The target is a DNA methyltransferase.

Target sequence: MAKRYQIILADPPWCYGSRGARGGKFGELDYSSMTISDMCRMDVESIASPVAHLYMWVTSPFLADCHAVASAWGFKQFIRCEKVWGKVKESGARHGVCGPHGMSDCEFLLLFARGGKTTSMYNGKKRNQYQLEKLPFTGKHSEKPDEFRDMIDHKYVDGLSKLEMFARYSVEGWDVFGNEAPNSITIETKPC

Starting minibinder sequence: SGLEIMIAATEEQIAALRAEIAEDDANPDGGVTPEEKRRKRRMLEIEIIALQVLIEFLQAALNQ

Predicted complex (target, then binder):
């Protein structure tokens, strides 16, 4: 039986335009930068447990598209905004970047689900976890603070199968798939 | 649409936070220090603001 994941954390390499689907060998996706269409073609559903959670990082330009991507992956239920990352400098001051659409200092970690009663995966311990987290932005490769993965881990019973998609490195307790990681799995692509 | 679904869910999330504030206001001495209570209230209010920003982005996307 192929392994199926109950918890998936994804930091998609969002990209506008026609760049990308054809960057790999013989129709394979280029996981360093992907269009919305490329992401929808990933057969995440085949490796997702029938009852599962998906945590997806989304920046404001791609909020229009993230529900469609999650649905294509088999996660048709939007649950909530789980975390908001308020970017700060190491000094604690707000981090801002000038771009064509103004300044952005927040990113959103959205929770989607598939199947029924997914709350059975929670360990039931009370947590005073606030949704807004002000954590340093290091400036490297849109890397997210490791604290967010730790916050996810603390919510669940032990022994669940966990996958980090678009991972940069291996982490104990999580299988990984990503352009820069020693991949634990292969994810198939759907036909066009 | 997926945008409308996310907006509605986020509005429900905000409503739950506001209900928590109202419940705390109704029970001002719920076994915590006054300082802890003020900190919690401020955190809940800041979370509501962050979610309102999310709704603003979602609504802007819906209107495109």
């Amino acid at each position: 039986m192929a392994k199926r994941y109950q918890i998936i954390l994804a930091d998609p390499p969002w990209c506008y335009g026609s760049r990308g689907a054809r960057g790999g060998k013989f129709g394979e996706l280029d996981y360093s930068s992907m269009t919305i269409s490329d992401m929808c073609r990933m057969d995440v559903e085949s490796i997702a447990s029938p009852v599962a959670h998906l945590y997806m990082w989304v920046t404001s330009p791609f909020l229009a598209d993230c529900h469609a991507v999650a649905s294509a992956w088999g996660f048709k239920q939007f649950i909530r905004c789980e975390k908001v990352w308020g970017k700060v400098k190491e000094s604690g001051a707000r981090h801002g970047v000038c771009g064509p659409h103004g300044m952005s200092d927040c990113e959103f970690l959205l929770l989607f689900a598939r199947g029924g009663k997914t709350t059975s995966m929670y360990n039931g311990k009370k947590r005073n976890q606030y949704q807004l987290e002000k954590l340093p932005f290091t400036g490297k490769h849109s890397e997210k603070p490791d604290e967010f993965r730790d916050m996810i881990d603390h919510k669940y019973v032990d022994g669940l199968s966990k996958l980090e998609m678009f991972a940069r490195y291996s982490v104990e307790g999580w299988d990984v798939f990503g352009n820069e990681a020693p991949n634990s799995i292969t994810i198939e692509t759907k036909p066009c | 649409s997926g945008l409308e679904i996310m907006i509605a869910a986020t509005e429900e999330q905000i409503a739950a936070l506001r209900a928590e504030i109202a419940e705390d206001d109704a029970n001002p001495d719920g076994g915590v220090t006054p300082e802890e209570k003020r900190r919690k209230r401020r955190m809940l209010e800041i979370e509501i603001i962050a979610l309102q920003v999310l709704i603003e982005f979602l609504q802007a996307a819906l209107n495109q």

All structures and binding effects here are computed estimates that experiments would have to confirm.

## Trial 1

In the Ile5Phe and Leu51Val variant, predicted recognition of the target is far poorer. In the starting design, the parent, Ile5 on the first helix grazes the target's His67 and Phe78, while Leu51 on the second rests against target Cys81. The variant has no reliable pose, so we cannot tell whether the bulkier ring or the shorter valine is responsible.

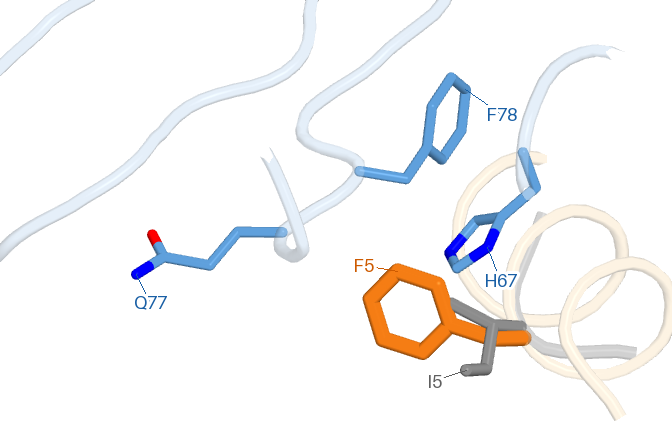
Ile5Phe overlaid on the parent's pose near target His67, Gln77 and Phe78, with the old side chain gray, the new one orange and target residues blue. Each close-up shows one of several predicted models, with close polar atoms joined by dashes; only those that persist from model to model count as bonds in the text.

## Trial 2

Given Leu51Glu and Leu58Tyr, predicted binding drops sharply. The parent's Leu51 and Leu58 make nonpolar contacts with target Cys81 and Leu63, respectively. A charge and a large polar ring may fit these spots badly, but the model cannot place the variant with confidence.

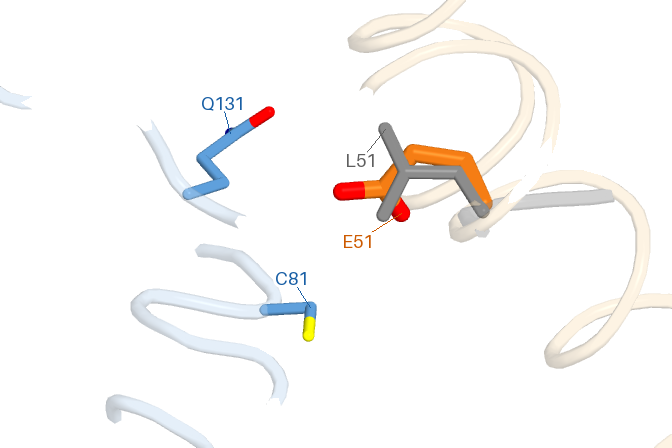
Leu51Glu overlaid on the parent's pose, beside target Cys81 and Gln131.

## Trial 3

Predicted affinity after Ile5Thr and Leu17Ser stands below that of the parent. Both replacements make the first helix more polar. Thr5 keeps a faint contact with target Phe78 but loses His67, and Ser17 gives up leucine's light touch on target Gln131. These small losses may add up, and serine also supports a helix less well than leucine.

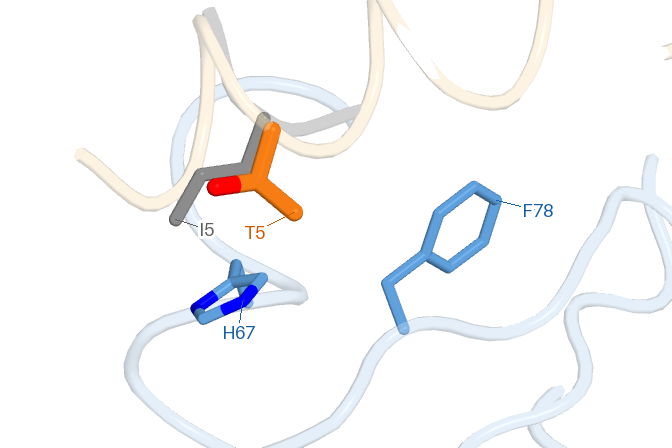
Ile5Thr with target His67 and Phe78.

## Trial 4

Think of Ile46Glu and Phe57His as a predicted upgrade to binding. On the second helix, Ile46 only brushes target Leu132, whereas Glu46 forms a salt bridge with target Lys134. His57 keeps phenylalanine's packing against target Ser60 and Leu63, though not Phe108. The binder's Gln13 and Leu44 also gain contacts with target Cys81 and Tyr130, respectively.

The charge pair may help, as may a polar ring beside the serine hydroxyl, but their shares are unknown. Both replacements are carried forward in the new parent.

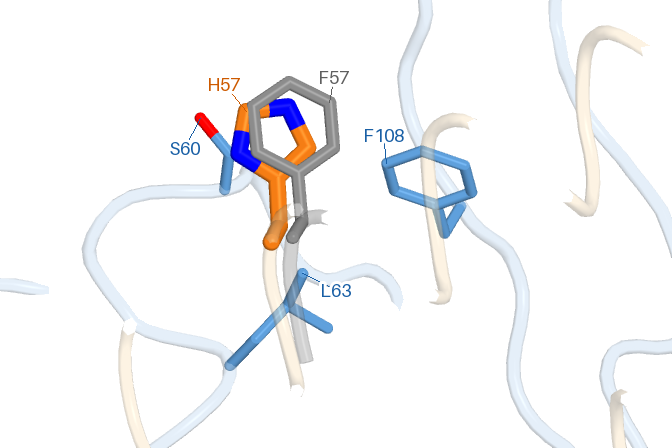
Phe57His with target Ser60, Leu63 and Phe108.

## Trial 5

For Leu51Arg with Leu54Phe, the affinity prediction points up. Leu54 lies against target Leu63, Cys81 and Phe108. Phe54 instead spans Phe78, Cys81, Phe108 and Leu110, a hydrophobic patch on the target's strands that plausibly suits a broad ring. Arg51 leaves target Cys81 and sits near the like-charged Arg80, a contact that does not explain a gain.

The pose shifts as well. The binder's Gln13 trades its contacts with target Arg80 and Cys81 for a hydrogen bond to the Ile79 backbone, while its Leu3 and Ile5 settle against target Leu63 and His67, respectively. This variant becomes the parent.

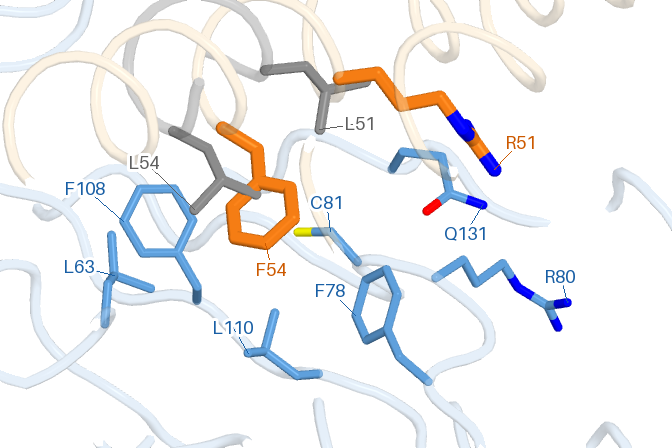
Leu54Phe and Leu51Arg among target Leu63, Phe78, Arg80, Cys81, Phe108, Leu110 and Gln131.

## Trial 6

With Met6Phe and Gln13Leu, modelled recognition of the target is much poorer. On the parent's first helix, Met6 fits against target Cys66, His67 and Phe78, and Gln13 bonds to the target's Ile79 backbone. A rigid ring may not fit where flexible methionine does, and leucine's side chain cannot hydrogen-bond. No dependable pose emerges to test either idea.

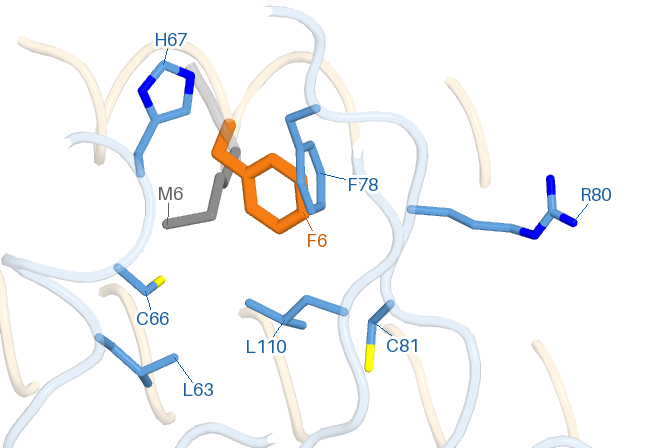
Met6Phe overlaid on the parent's pose, with target Cys66, His67, Phe78 and their neighbors.

## Trial 7

Given Thr10Ser and Met43Tyr, predicted binding stays about level. Binder position 10 skims target Phe78 with either side chain. Met43, on the second helix, lies along the target loop from Arg127 to Tyr130, whereas Tyr43 meets Asn128 and Leu132. The salt bridge from binder Glu47 to target Arg127 disappears, suggesting that this loop accepts different arrangements. The parent is kept.

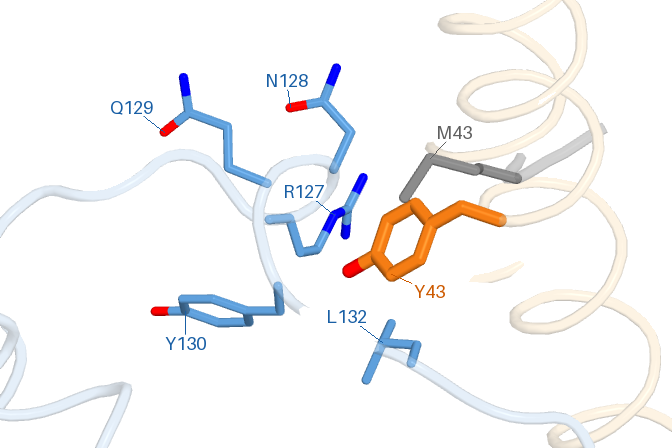
Met43Tyr with target Arg127 through Tyr130 and Leu132.

## Trial 8

Computed affinity after Leu3Ala and Arg39Asp is roughly level with the parent's. Leu3 covers the target's helical Leu63 and Ala64, while Ala3 hardly reaches Ala64. Asp39 loses arginine's weak contacts with target Asn128 and Tyr130. Other contacts may compensate, as binder Met6 reaches target Phe112 and binder Phe54 reaches target Leu63. Neither replacement is adopted.

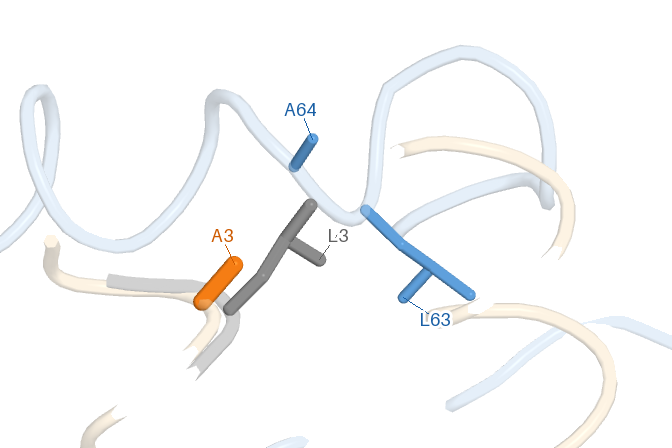
Leu3Ala with target Leu63 and Ala64.

## Trial 9

Leu3Asn with Gln13Met amounts to a large predicted downgrade, with no trustworthy pose. Asparagine puts a polar group where Leu3 meets target Leu63 and Ala64, and methionine removes the amide that bonds to the target's Ile79 backbone. The tolerance of alanine at binder position 3 casts suspicion on Gln13Met, although asparagine could carry its own cost.

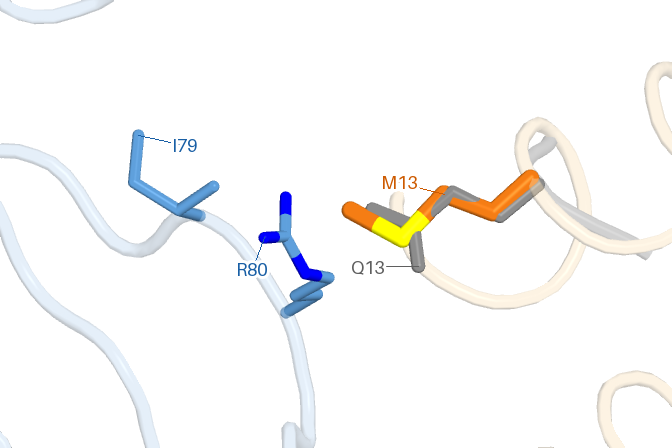
Gln13Met overlaid on the parent's pose, beside target Ile79 and Arg80.

## Trial 10

For Arg42Ile with Leu44Gln, the affinity prediction is essentially flat. Both sit on the second helix at the fringe of the interface. Ile42 grazes target Tyr130 as arginine does, and Gln44 loses a slight contact with target Arg127. The salt bridge between binder Glu20 and that arginine also goes, apparently at little cost. The parent stays.

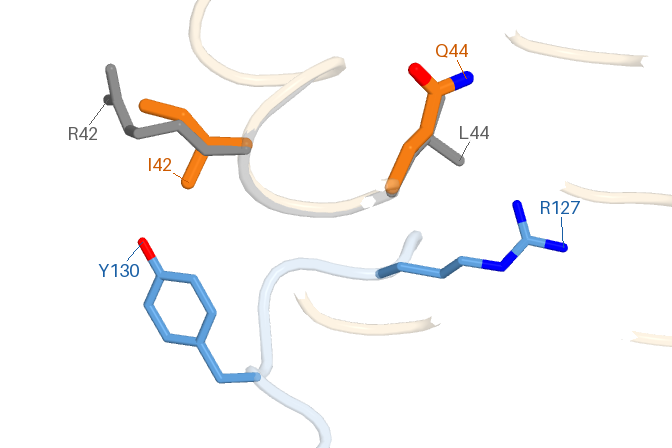
Arg42Ile and Leu44Gln with target Arg127 and Tyr130.

## Trial 11

In the Met43Ser and Glu56Asn variant, predicted recognition of the target is intact. The short Ser43 retains only a faint contact with Asn128 from methionine's stretch of target loop, and binder Glu46 comes off target Tyr130. Asn56 loses a marginal contact with target Pro100. Packing at these loops seems to contribute little, and the parent is unchanged.

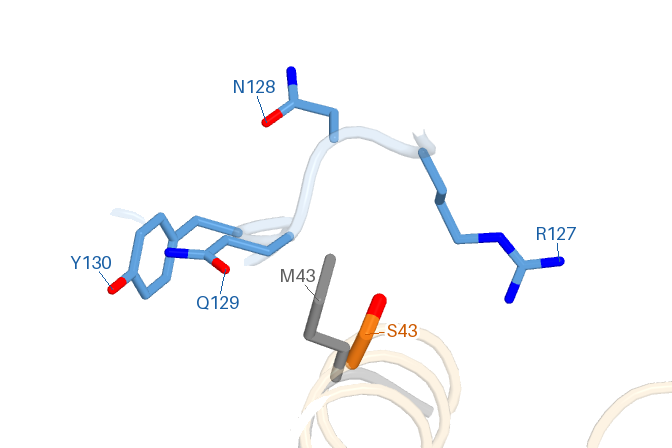
Met43Ser with target Arg127 through Tyr130.

## Trial 12

Modelled binding, given Met43Glu and Glu47Leu, holds about steady. Glu43 only brushes target Asn128 and Gln129. Leu47 still lies against target Gln131 but cannot form glutamate's salt bridge with Arg127. That bridge appears dispensable here, perhaps because water competes for surface charges. Neither replacement is carried forward.

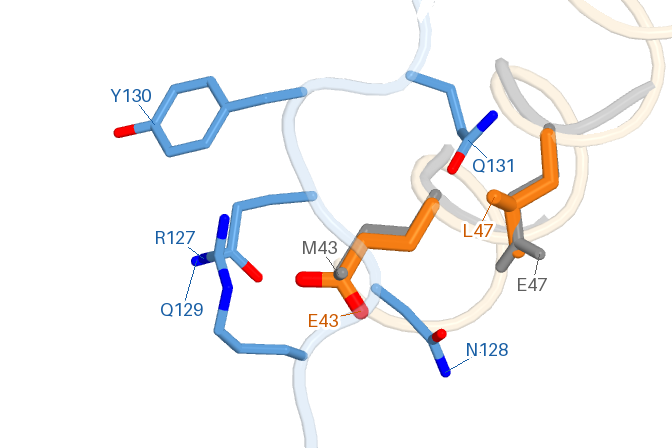
Met43Glu and Glu47Leu with target Arg127 through Gln131.

## Trial 13

Expected affinity after Met43Gln and Glu46Gly stands about level with the parent's. Gln43 exchanges much of methionine's loop packing for a hydrogen bond to the target's Arg127 backbone, while staying against Asn128. Gly46 gives up glutamate's packing on target Tyr130 and just touches Gln131. The new bond may offset the losses, or all may matter little. The parent remains.

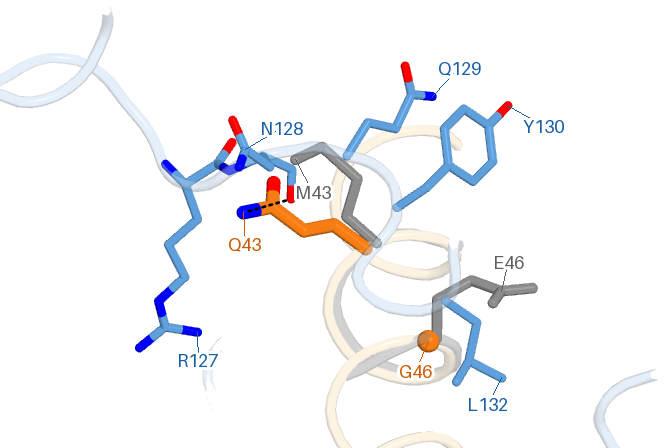
Met43Gln and Glu46Gly with target Arg127 through Tyr130 and Leu132.

## Trial 14

Think of Glu47Leu and Phe54Leu as a major predicted downgrade. The variant has no credible pose. Since Glu47Leu is tolerated in trial 12, the likelier cause is losing the ring that covers target Phe78, Cys81, Phe108 and Leu110. Leu54 does support a pose in the earlier designs, which have Leu51, so the ring may matter especially alongside the binder's Arg51.

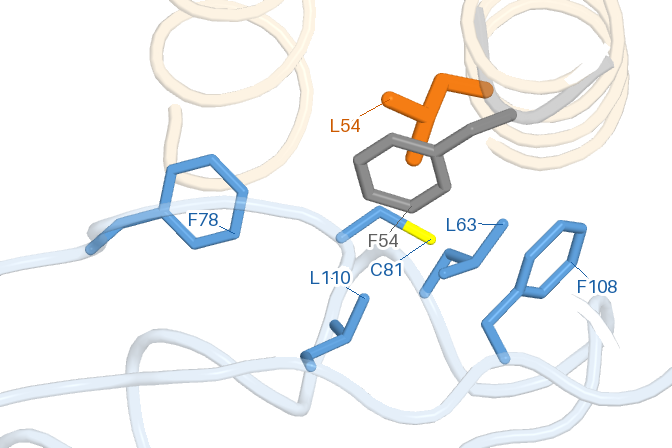
Phe54Leu overlaid on the parent's pose, among target Leu63, Phe78, Cys81, Phe108 and Leu110.

## Trial 15

For Arg51Leu with Glu56Tyr, the affinity prediction points down. Leu51 removes the like-charge pairing with target Arg80 and packs against Cys81 and Gln131, while Tyr56 finds no lasting partner in place of glutamate's light touch on target Pro100. The local changes do not explain the decline. Elsewhere, however, binder Gln13 moves against target Arg80 and loses its bond to the Ile79 backbone. Arg51 may therefore help indirectly by maintaining the shifted pose, though Tyr56 could also be responsible.

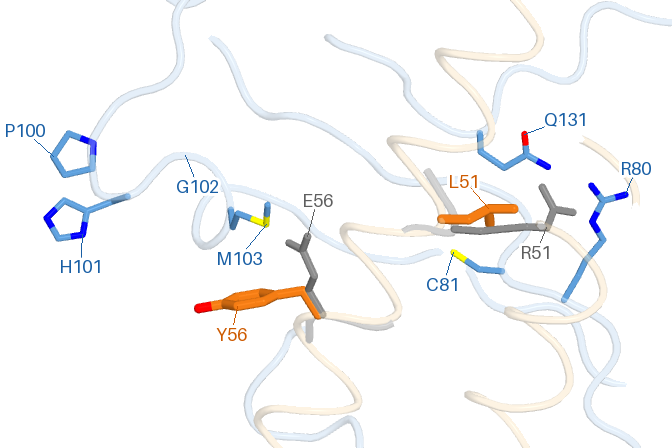
Arg51Leu and Glu56Tyr with target Arg80, Cys81, Pro100 through Met103 and Gln131.

## Trial 16

In the Gln13Met and Ile49Thr variant, predicted recognition of the target is far poorer, and no convincing pose is found. Ile49, on the second helix, has only a glancing contact with target Leu132, whereas Gln13 bonds to the target's Ile79 backbone. Every variant lacking this glutamine fares similarly, whatever the accompanying replacement. That suggests its amide anchors the first helix, although it is never replaced alone.

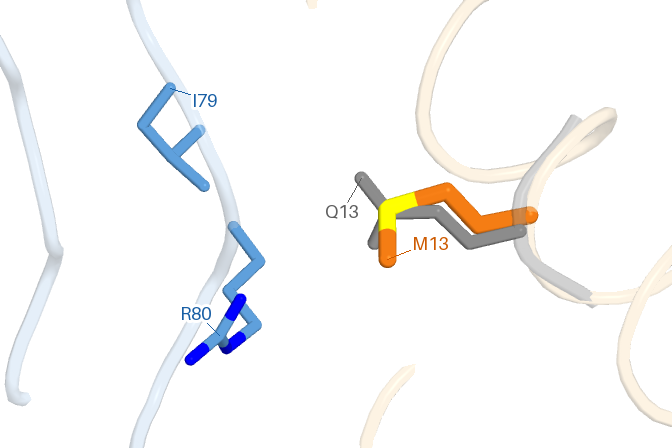
Gln13Met overlaid on the parent's pose, near target Ile79 and Arg80.

## Trial 17

Given Ile5Thr and Ala61Phe, predicted binding drops. Thr5 weakens isoleucine's packing against target His67. Near the end of the second helix, Phe61 expands alanine's slight contact with target Leu63 to include Pro61 and Ala64. However, binder Leu3 comes off target Leu63 and binder Val53 off target Met103, so the ring may displace useful packing. Ile5Thr also features in the decline of trial 3, making it another suspect.

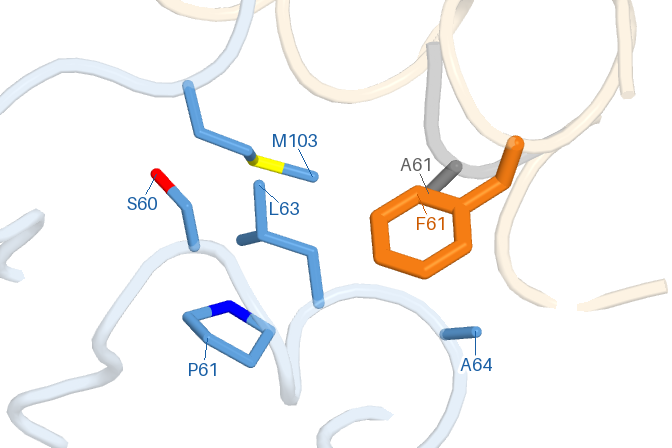
Ala61Phe with target Ser60, Pro61, Leu63, Ala64 and Met103.

## Trial 18

Predicted affinity after Glu47Leu and His57Gln stands far below that of the parent. Leu47 again keeps target Gln131 and loses the Arg127 bridge, a change tolerated in trial 12. In this parent, His57 hydrogen-bonds to target Ser60 and the Met103 backbone while resting against Phe108. Gln57 keeps the Ser60 and Phe108 contacts but loses the backbone bond, and binder Val53 also leaves target Met103. Histidine's rigid ring probably holds both partners in a way that flexible glutamine cannot.

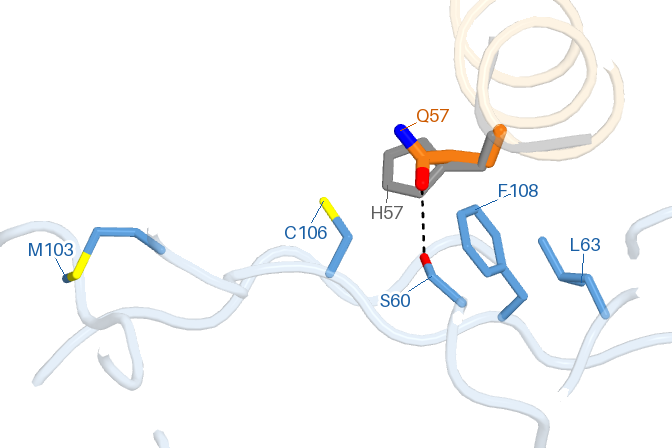
His57Gln with target Ser60, Leu63, Met103, Cys106 and Phe108.

## What the predictions favor

The best design is the trial 5 variant, carrying Ile46Glu, Leu51Arg, Leu54Phe and Phe57His. It has a confidently modelled interface and is predicted to bind far better than the start.

Final sequence: SGLEIMIAATEEQIAALRAEIAEDDANPDGGVTPEEKRRKRRMLEEEIIARQVFIEHLQAALNQ

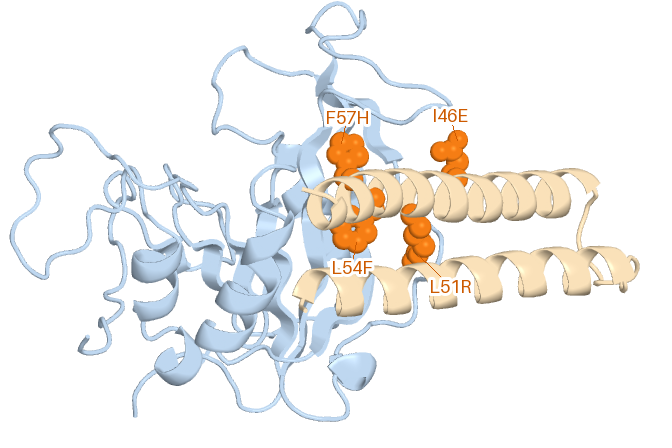
The final complex, with the target pale blue, the binder pale orange and side chains that differ from the start as orange spheres.

Because replacements come in pairs, individual roles are inferences. The predictions favor an aromatic ring at binder position 54, over the target's Phe78, Cys81, Phe108 and Leu110. They also favor polar side chains that reach the target's backbone: Gln13 to Ile79, and His57 to Met103 with a further bond to Ser60. Arg51 accompanies Phe54 in the best pose despite its proximity to target Arg80.

Around this core, the models retain nonpolar binder residues, with Ile5 against target His67, Met6 against target Cys66, His67 and Phe78, and Leu58 against target Leu63. Binder positions 42, 43, 44, 46 and 47, near the target's Arg127 to Gln131 loop, accept varied chemistry, and the salt bridges to Arg127 appear optional.

In the binder, the predictions argue against a nonpolar side chain at 13, a smaller one at 54 and glutamine at 57. More tentatively, they discourage threonine at 5 and new aromatic bulk at 5, 6, 58 or 61.